Target, S-adenosylmethionine decarboxylase proenzyme from Alphaproteobacteria: MKDATLFQLGIGLETGAQEEDTARGTHAPRDTDTDTDARDIFDADRDDHFIRRDGAVFAGTHLIIEVVDGHGLDDEARIQQAFRDCVDRCGATLLHIHTHKFSPQGVSGVAVLAESHISVHTWPEIGYGAFDVFMCGDAQPWRAVDVLRHAFSTADVRVKELRRGEDVVADAGIAA

Starting design, a 64-residue minibinder: GKMTEEDLEEFRELMEAMLIIDLEFIAAAHNSPNGISEEEEEEFFDELEEYRDKAYELLAKYRQ

Computed backbone of the complex, before any changes:
């Protein structure tokens, strides 16, 4: 698959990449940081939208979340509400929710956020929901995990975290 | 039951394809100042349906 979205995924996620594009514009050769001071590096008020955690700096957090032994995964309204609750708890900005209930069972959908997204695909027959949460800036995507655990009545929620831009941002000289 | 290696690989490929479809739709939504049309939304879910059907059949083999 070679369309523009796949290209952007191969070299940067377009939805989070708008911030990466902004960050690239900020860190491009013409950038404002010819004399970056310590406040820019360590200040919690920084406007660069980079995430600073565990001594690392990166552009976005992408959580791959497996809901296992979940209940209510065929309930489209509950999934939409779980999206709203995730957005609220994570501190993101919701733009639109798009969901569809398939036959015989199952829901797919996305929450489109200002600079982020959440997606879902469920197979209620086996209690499985595949969620994908990508967030940048000051949002706290890990807070979605408890929301999903409660919304679908399961303790078995498995998470893999991918940090976007970590090596690239460090190579551009942005300190943790 | 335990999935075979072939079935696990097929499942991973299906999930990756669905993720790409999701990201294409999200990108379109971000680039659409007037929002996503009903036709675009329908096409999105129609494209997902084939992959979802395959994933259902694959997972159903191991439903015990």

The site was mainly a face of the target's β-strands, carrying His98, Val110, Val112, His121 and Trp123, with loop residues such as Phe102, Pro104 and Glu125 alongside. The binder laid two helices across it. All structures and binding effects described here were computed, not measured in a laboratory. Each variant changed one binder residue in the current lead, which was initially the starting design.

F45Y added a hydroxyl to a helix 2 ring that rested on the target's His98, Thr99, His100, Phe102 and Ser108. After this change, the binder was predicted to bind much as before. Tyrosine hydrogen-bonded to the Thr99 backbone but packed only against Thr99 and His100, so the new bond may have offset lost packing. Phe45 stayed.

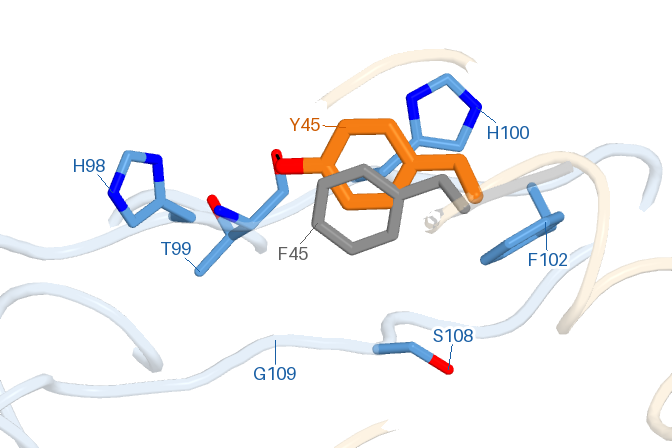
F45Y near the target's His98, Thr99, His100 and Phe102, with the old side chain gray, the new one orange and target residues blue. Only one of the repeated predictions is pictured each time, with dashes for its possible hydrogen bonds; the description keeps to bonds found in a majority of the models.

F25K put lysine in helix 1, where phenylalanine lay against the target's His98 and Val110. Following the change, the target was expected to be bound less well than by the current lead. Lysine found no lasting contact and the binder shifted, suggesting that a flexible, charged chain could not replace the ring.

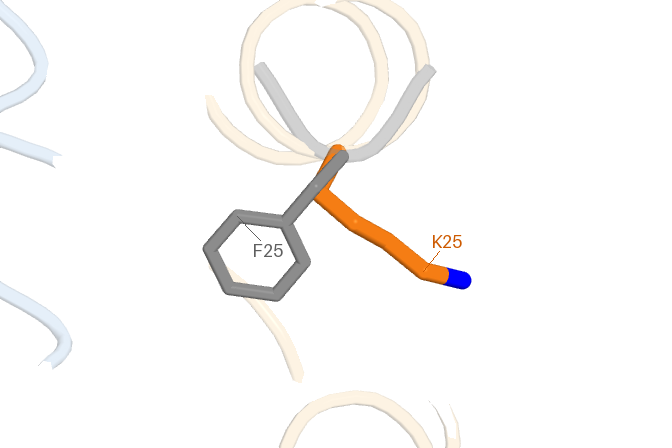
F25K, with the old binder superimposed on the new pose and no target residue near enough to draw.

Y56R replaced a helix 2 tyrosine that touched the target's Pro104, Trp123 and Glu125. Modelled against the target, this variant gained affinity and became the current lead. Arginine retained only the Pro104 contact, so packing did not explain the gain. Its positive charge may have suited the neighbourhood of acidic Glu125.

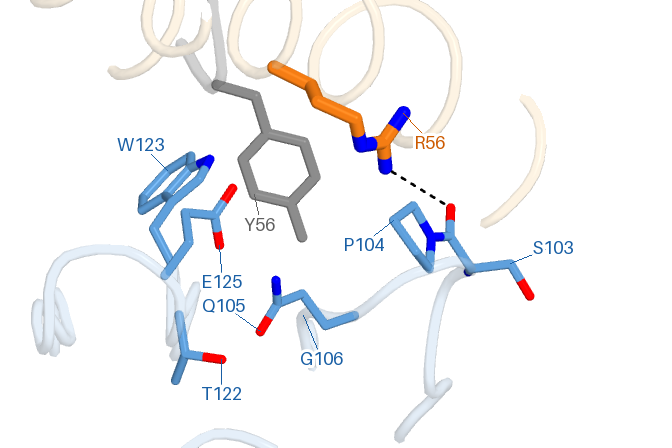
Y56R among the target's Pro104, Trp123 and Glu125.

R12L changed a helix 1 arginine that had no persistent contact with the target. Afterward, predicted binding was about the same. Leucine made no lasting contact either, as expected of a position contributing little, and Arg12 was retained.

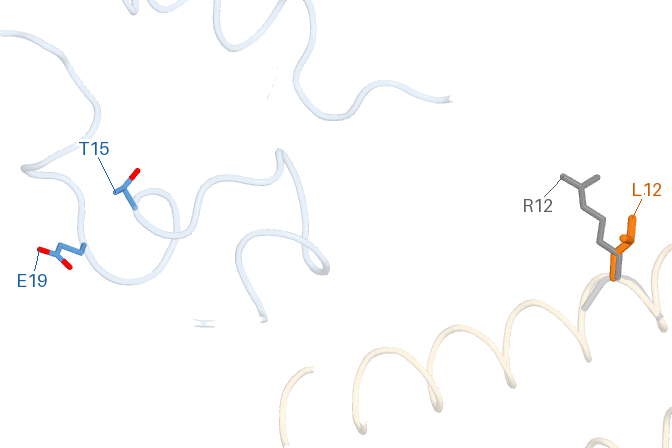
R12L with the target's Thr15 and Glu19.

L48K introduced a charge where a helix 2 leucine packed against the target's His121. The target was predicted to be bound far more weakly than by the current lead. The binder could no longer be placed with confidence. Burying lysine's charged tip without a partner was probably too costly.

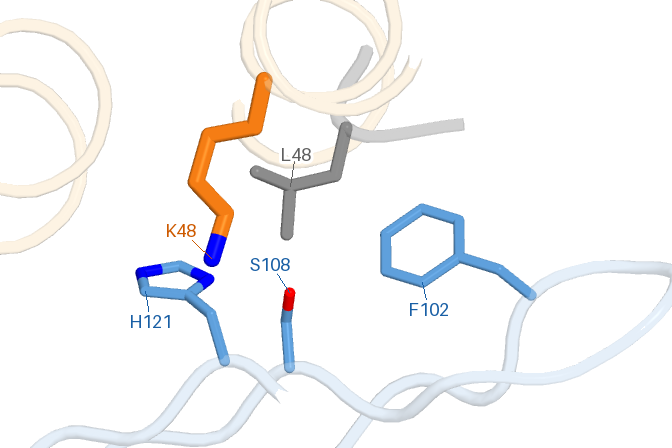
L48K beside the target's Phe102, Ser108 and His121.

I36L altered a residue in the binder's connecting loop that only grazed the target's His98. This variant lost computed affinity and was set aside. Leucine grazed His98 too. Elsewhere, the binder's Gly35 backbone gained a hydrogen bond to the target's His96 and Phe45 reached Gly109, while Asp22 left Val110. These rearrangements did not clearly explain the loss.

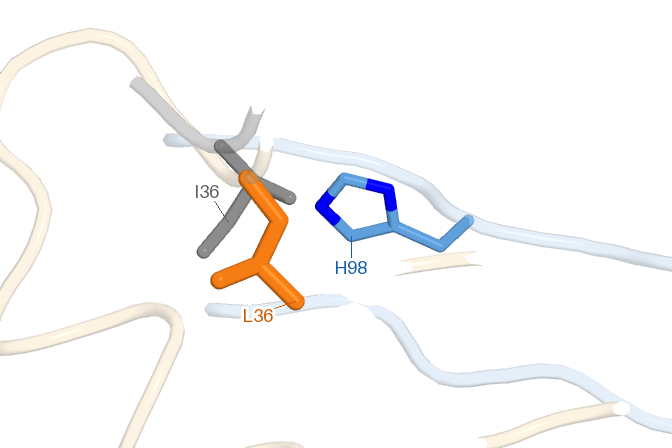
I36L next to the target's His98.

R52Y replaced a helix 2 arginine that packed against the target's Phe102, Gly106 and Trp123 and hydrogen-bonded to Ser108 and the Thr122 backbone. After the change, the binder was expected to bind more loosely. Tyrosine kept the Thr122 bond and added one to the Gln105 backbone, but lost Ser108 and Gly106. The binder's Phe25 and Phe45 also lost some packing, and even a new salt bridge from its Arg56 to the target's Glu125 did not compensate. Arginine's reach and multiple hydrogen-bond donors probably fitted better than a rigid ring.

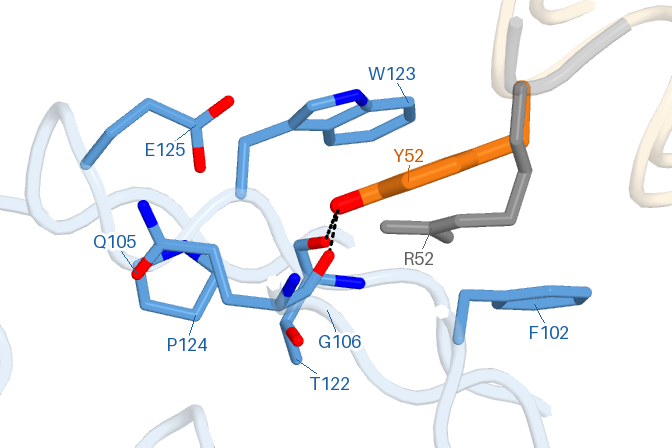
R52Y among the target's Phe102, Gln105, Thr122 and Trp123.

L48V shortened the leucine lying against the target's His121. The target was modelled as bound about as well as by the current lead, which kept Leu48. Valine touched both His121 and Phe102. Taken with the lysine variant, this suggested that nonpolar character mattered more here than exact size.

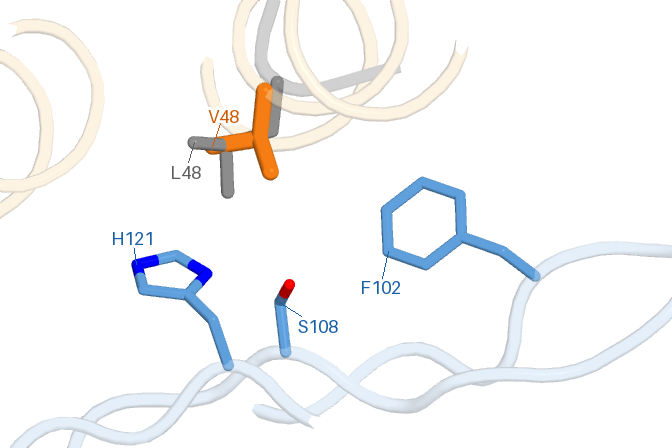
L48V beside the target's Phe102, Ser108 and His121.

F11M exchanged a helix 1 ring, packed against the target's Trp123 and Tyr128, for a flexible chain. The variant showed a large loss in predicted affinity. Methionine held neither contact and the binder moved. Hydrophobicity alone was apparently insufficient, and the flat ring may have anchored this end of the helix.

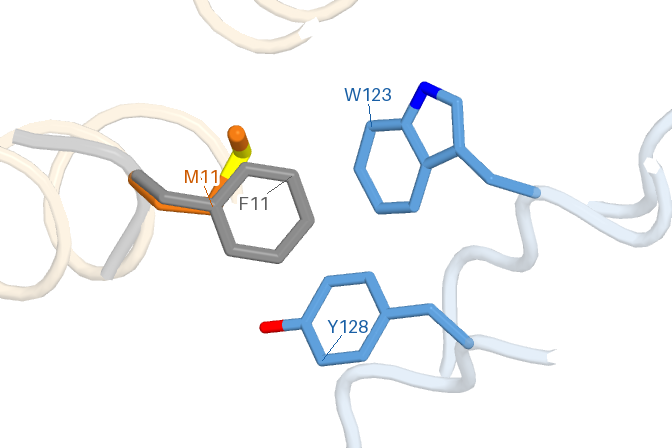
F11M near the target's Trp123 and Tyr128, with the old binder superimposed on the new pose.

R56Q removed the charge from the binder arginine resting on the target's Pro104. After this change, the binder was predicted to bind more loosely, so Arg56 stayed. Glutamine hydrogen-bonded to Glu125 but lost Pro104. Since neutral tyrosine and glutamine both trailed arginine, positive charge seemed a plausible advantage.

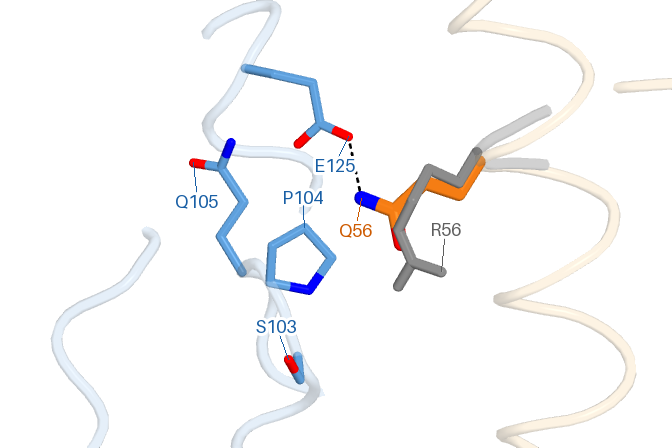
R56Q with the target's Ser103, Pro104, Gln105 and Glu125.

L19D placed an acid in helix 1, where leucine only brushed the target's Ser119 and Asp132. Following the change, the target was expected to be bound better, and the variant became the current lead, carrying Arg56 forward. The contacts did not explain this, because the new aspartate sat near the like charge of Asp132. Removing a poorly buried hydrophobic group may have helped.

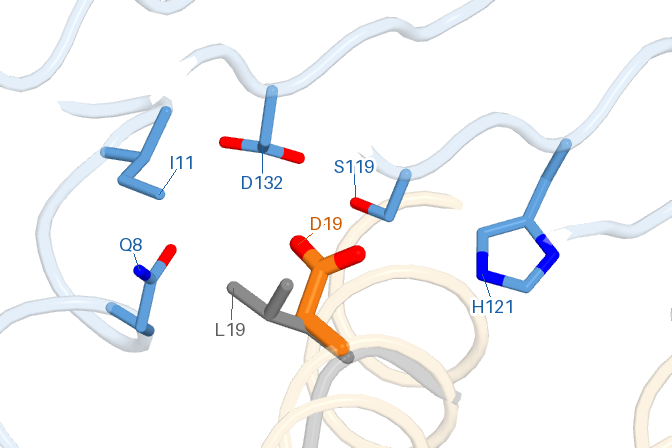
L19D near the target's Gln8, Ser119, His121 and Asp132.

E16L made a helix 1 glutamate nonpolar at a position with no sustained target contact. Computed affinity fell sharply for this variant. Leucine also found no stable partner, and the binder shifted. The effect was presumably indirect, perhaps because an exposed hydrophobic group favored another placement.

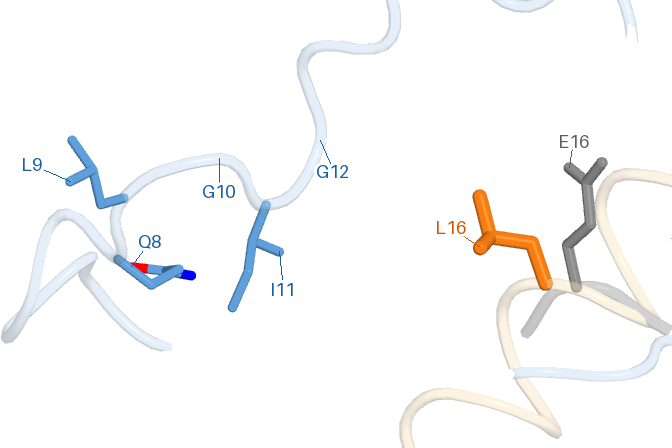
E16L alongside target residues Gln8 to Gly12.

R12N shortened the binder's Arg12, which in the current lead lay against the target's Gly12. After the change, the binder was modelled as binding much as before, and the lead stood. Asparagine just brushed the target's Leu9 and Gly10. Like the leucine variant, it suggested a tolerant position.

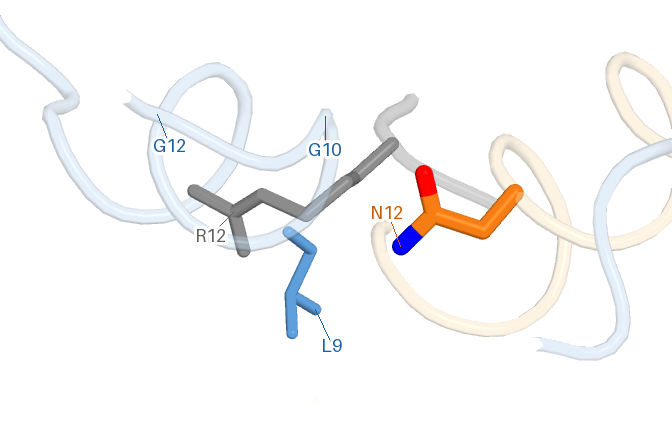
R12N near the target's Leu9, Gly10 and Gly12.

E16R reversed the charge of the binder's Glu16, which had no regular partner on the target. The target was predicted to be bound about as well as by the current lead. Arginine formed no lasting contact, so the sign of the charge seemed unimportant. Glu16 remained.

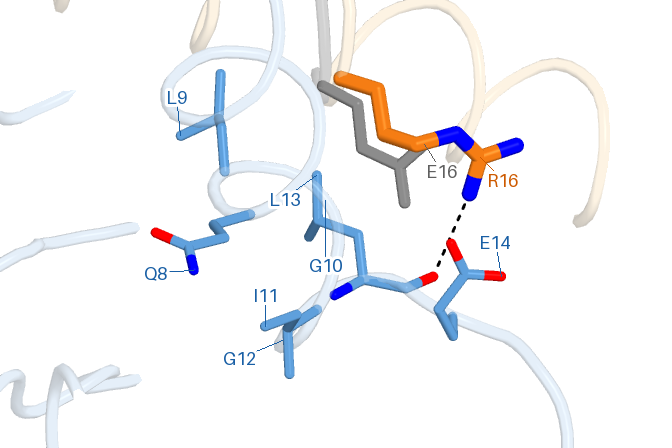
E16R alongside target residues Gln8 to Glu14.

E16D shortened the same unpartnered glutamate while keeping its charge. The variant showed essentially no change in computed affinity and was not adopted. Aspartate also stayed clear of the target, suggesting that length mattered little.

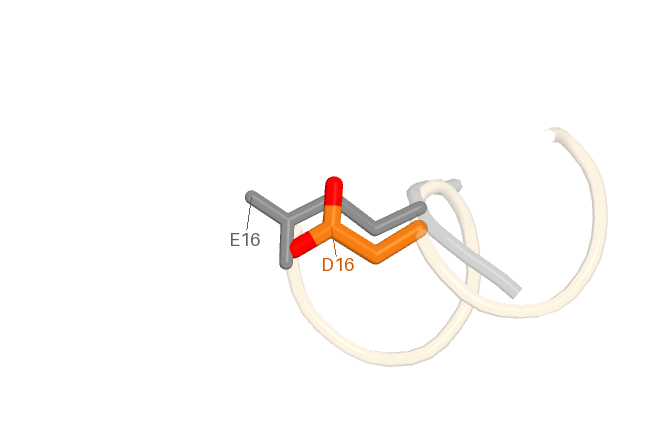
E16D, with the old binder overlaid on the new pose and no target residue within drawing range.

E16I put a branched, nonpolar side chain in place of that free glutamate. After this change, the binder was expected to bind far more loosely. Isoleucine made no persistent contact, leaving no direct explanation. Still, both hydrophobic replacements had fared badly and both charged ones were tolerated, which pointed to a need for polarity.

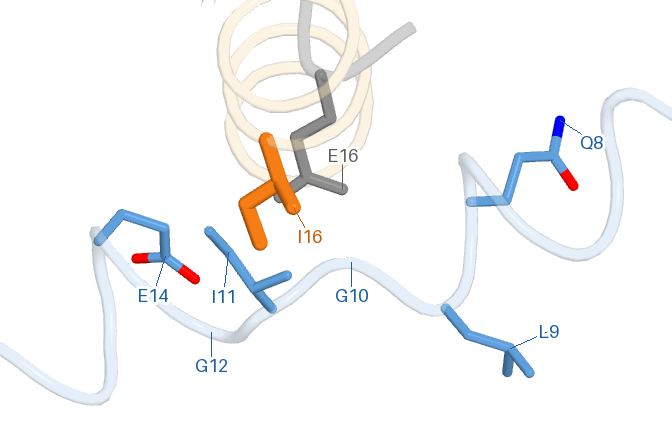
E16I near the target's Gln8, Leu9, Ile11 and Glu14.

D19E lengthened the binder acid lying near the target's Asp132. Following the change, the target was predicted to be bound about equally well, and Asp19 was kept. Glutamate remained close to the same negative charge. Either acid served, consistent with a benefit from replacing leucine rather than from a precise fit.

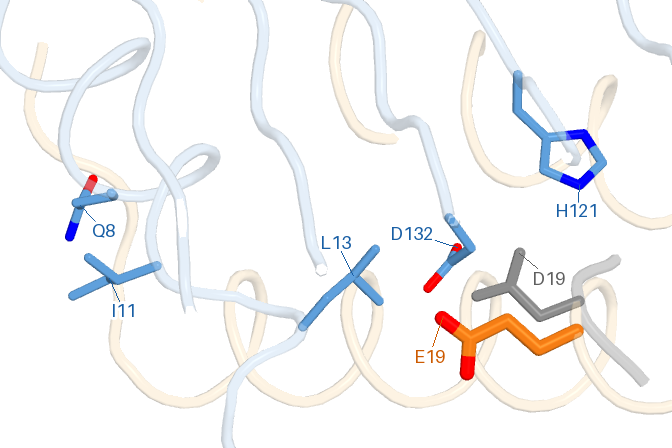
D19E with the target's Gln8, His121 and Asp132.

F25S cut back the binder ring that, in the current lead, packed against the target's His98. This variant suffered a large loss in modelled affinity. Serine barely reached Val110, the binder shifted, and its Arg56 lost a hydrogen bond to the target's Ser103 backbone. As with lysine, losing the broad nonpolar ring probably unseated the helix.

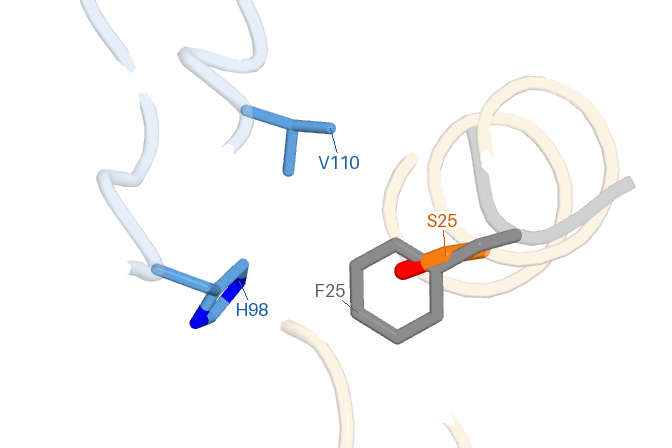
F25S beside the target's His98 and Val110.

The best design overall was L19D/Y56R, predicted to bind better than the start and modelled with a confident interface.

Final sequence: GKMTEEDLEEFRELMEAMDIIDLEFIAAAHNSPNGISEEEEEEFFDELEEYRDKARELLAKYRQ

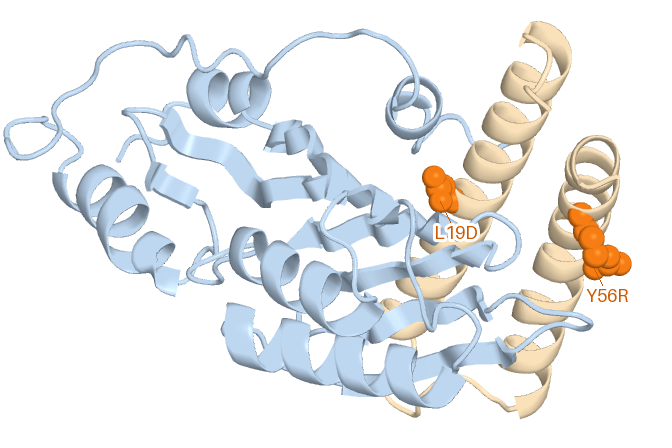
The final complex, with the target pale blue, the binder pale orange and the side chains changed from the start shown as orange spheres.

For this target, the predictions favored aromatic rings at binder positions 11, against the target's Trp123 and Tyr128, and 25, against His98. Position 45 accepted phenylalanine or tyrosine, and position 48 took leucine or valine against His121. Arginine was preferred at 52, bonding to Ser108 and the Thr122 backbone, and at 56, beside Ser103 and Pro104. The binder's Met15, Met18, Asp22, Ile26, His30, Glu41 and Leu59 also lined the interface, but their importance went untested.

Away from the main contacts, the predictions favored an acid over leucine at 19, a charge of either sign at 16 and isoleucine over leucine at 36, while position 12 was permissive. They argued against giving up the rings at 11 and 25, putting lysine at 48, or placing a hydrophobic side chain at 16, even though that position made no lasting contact with the target.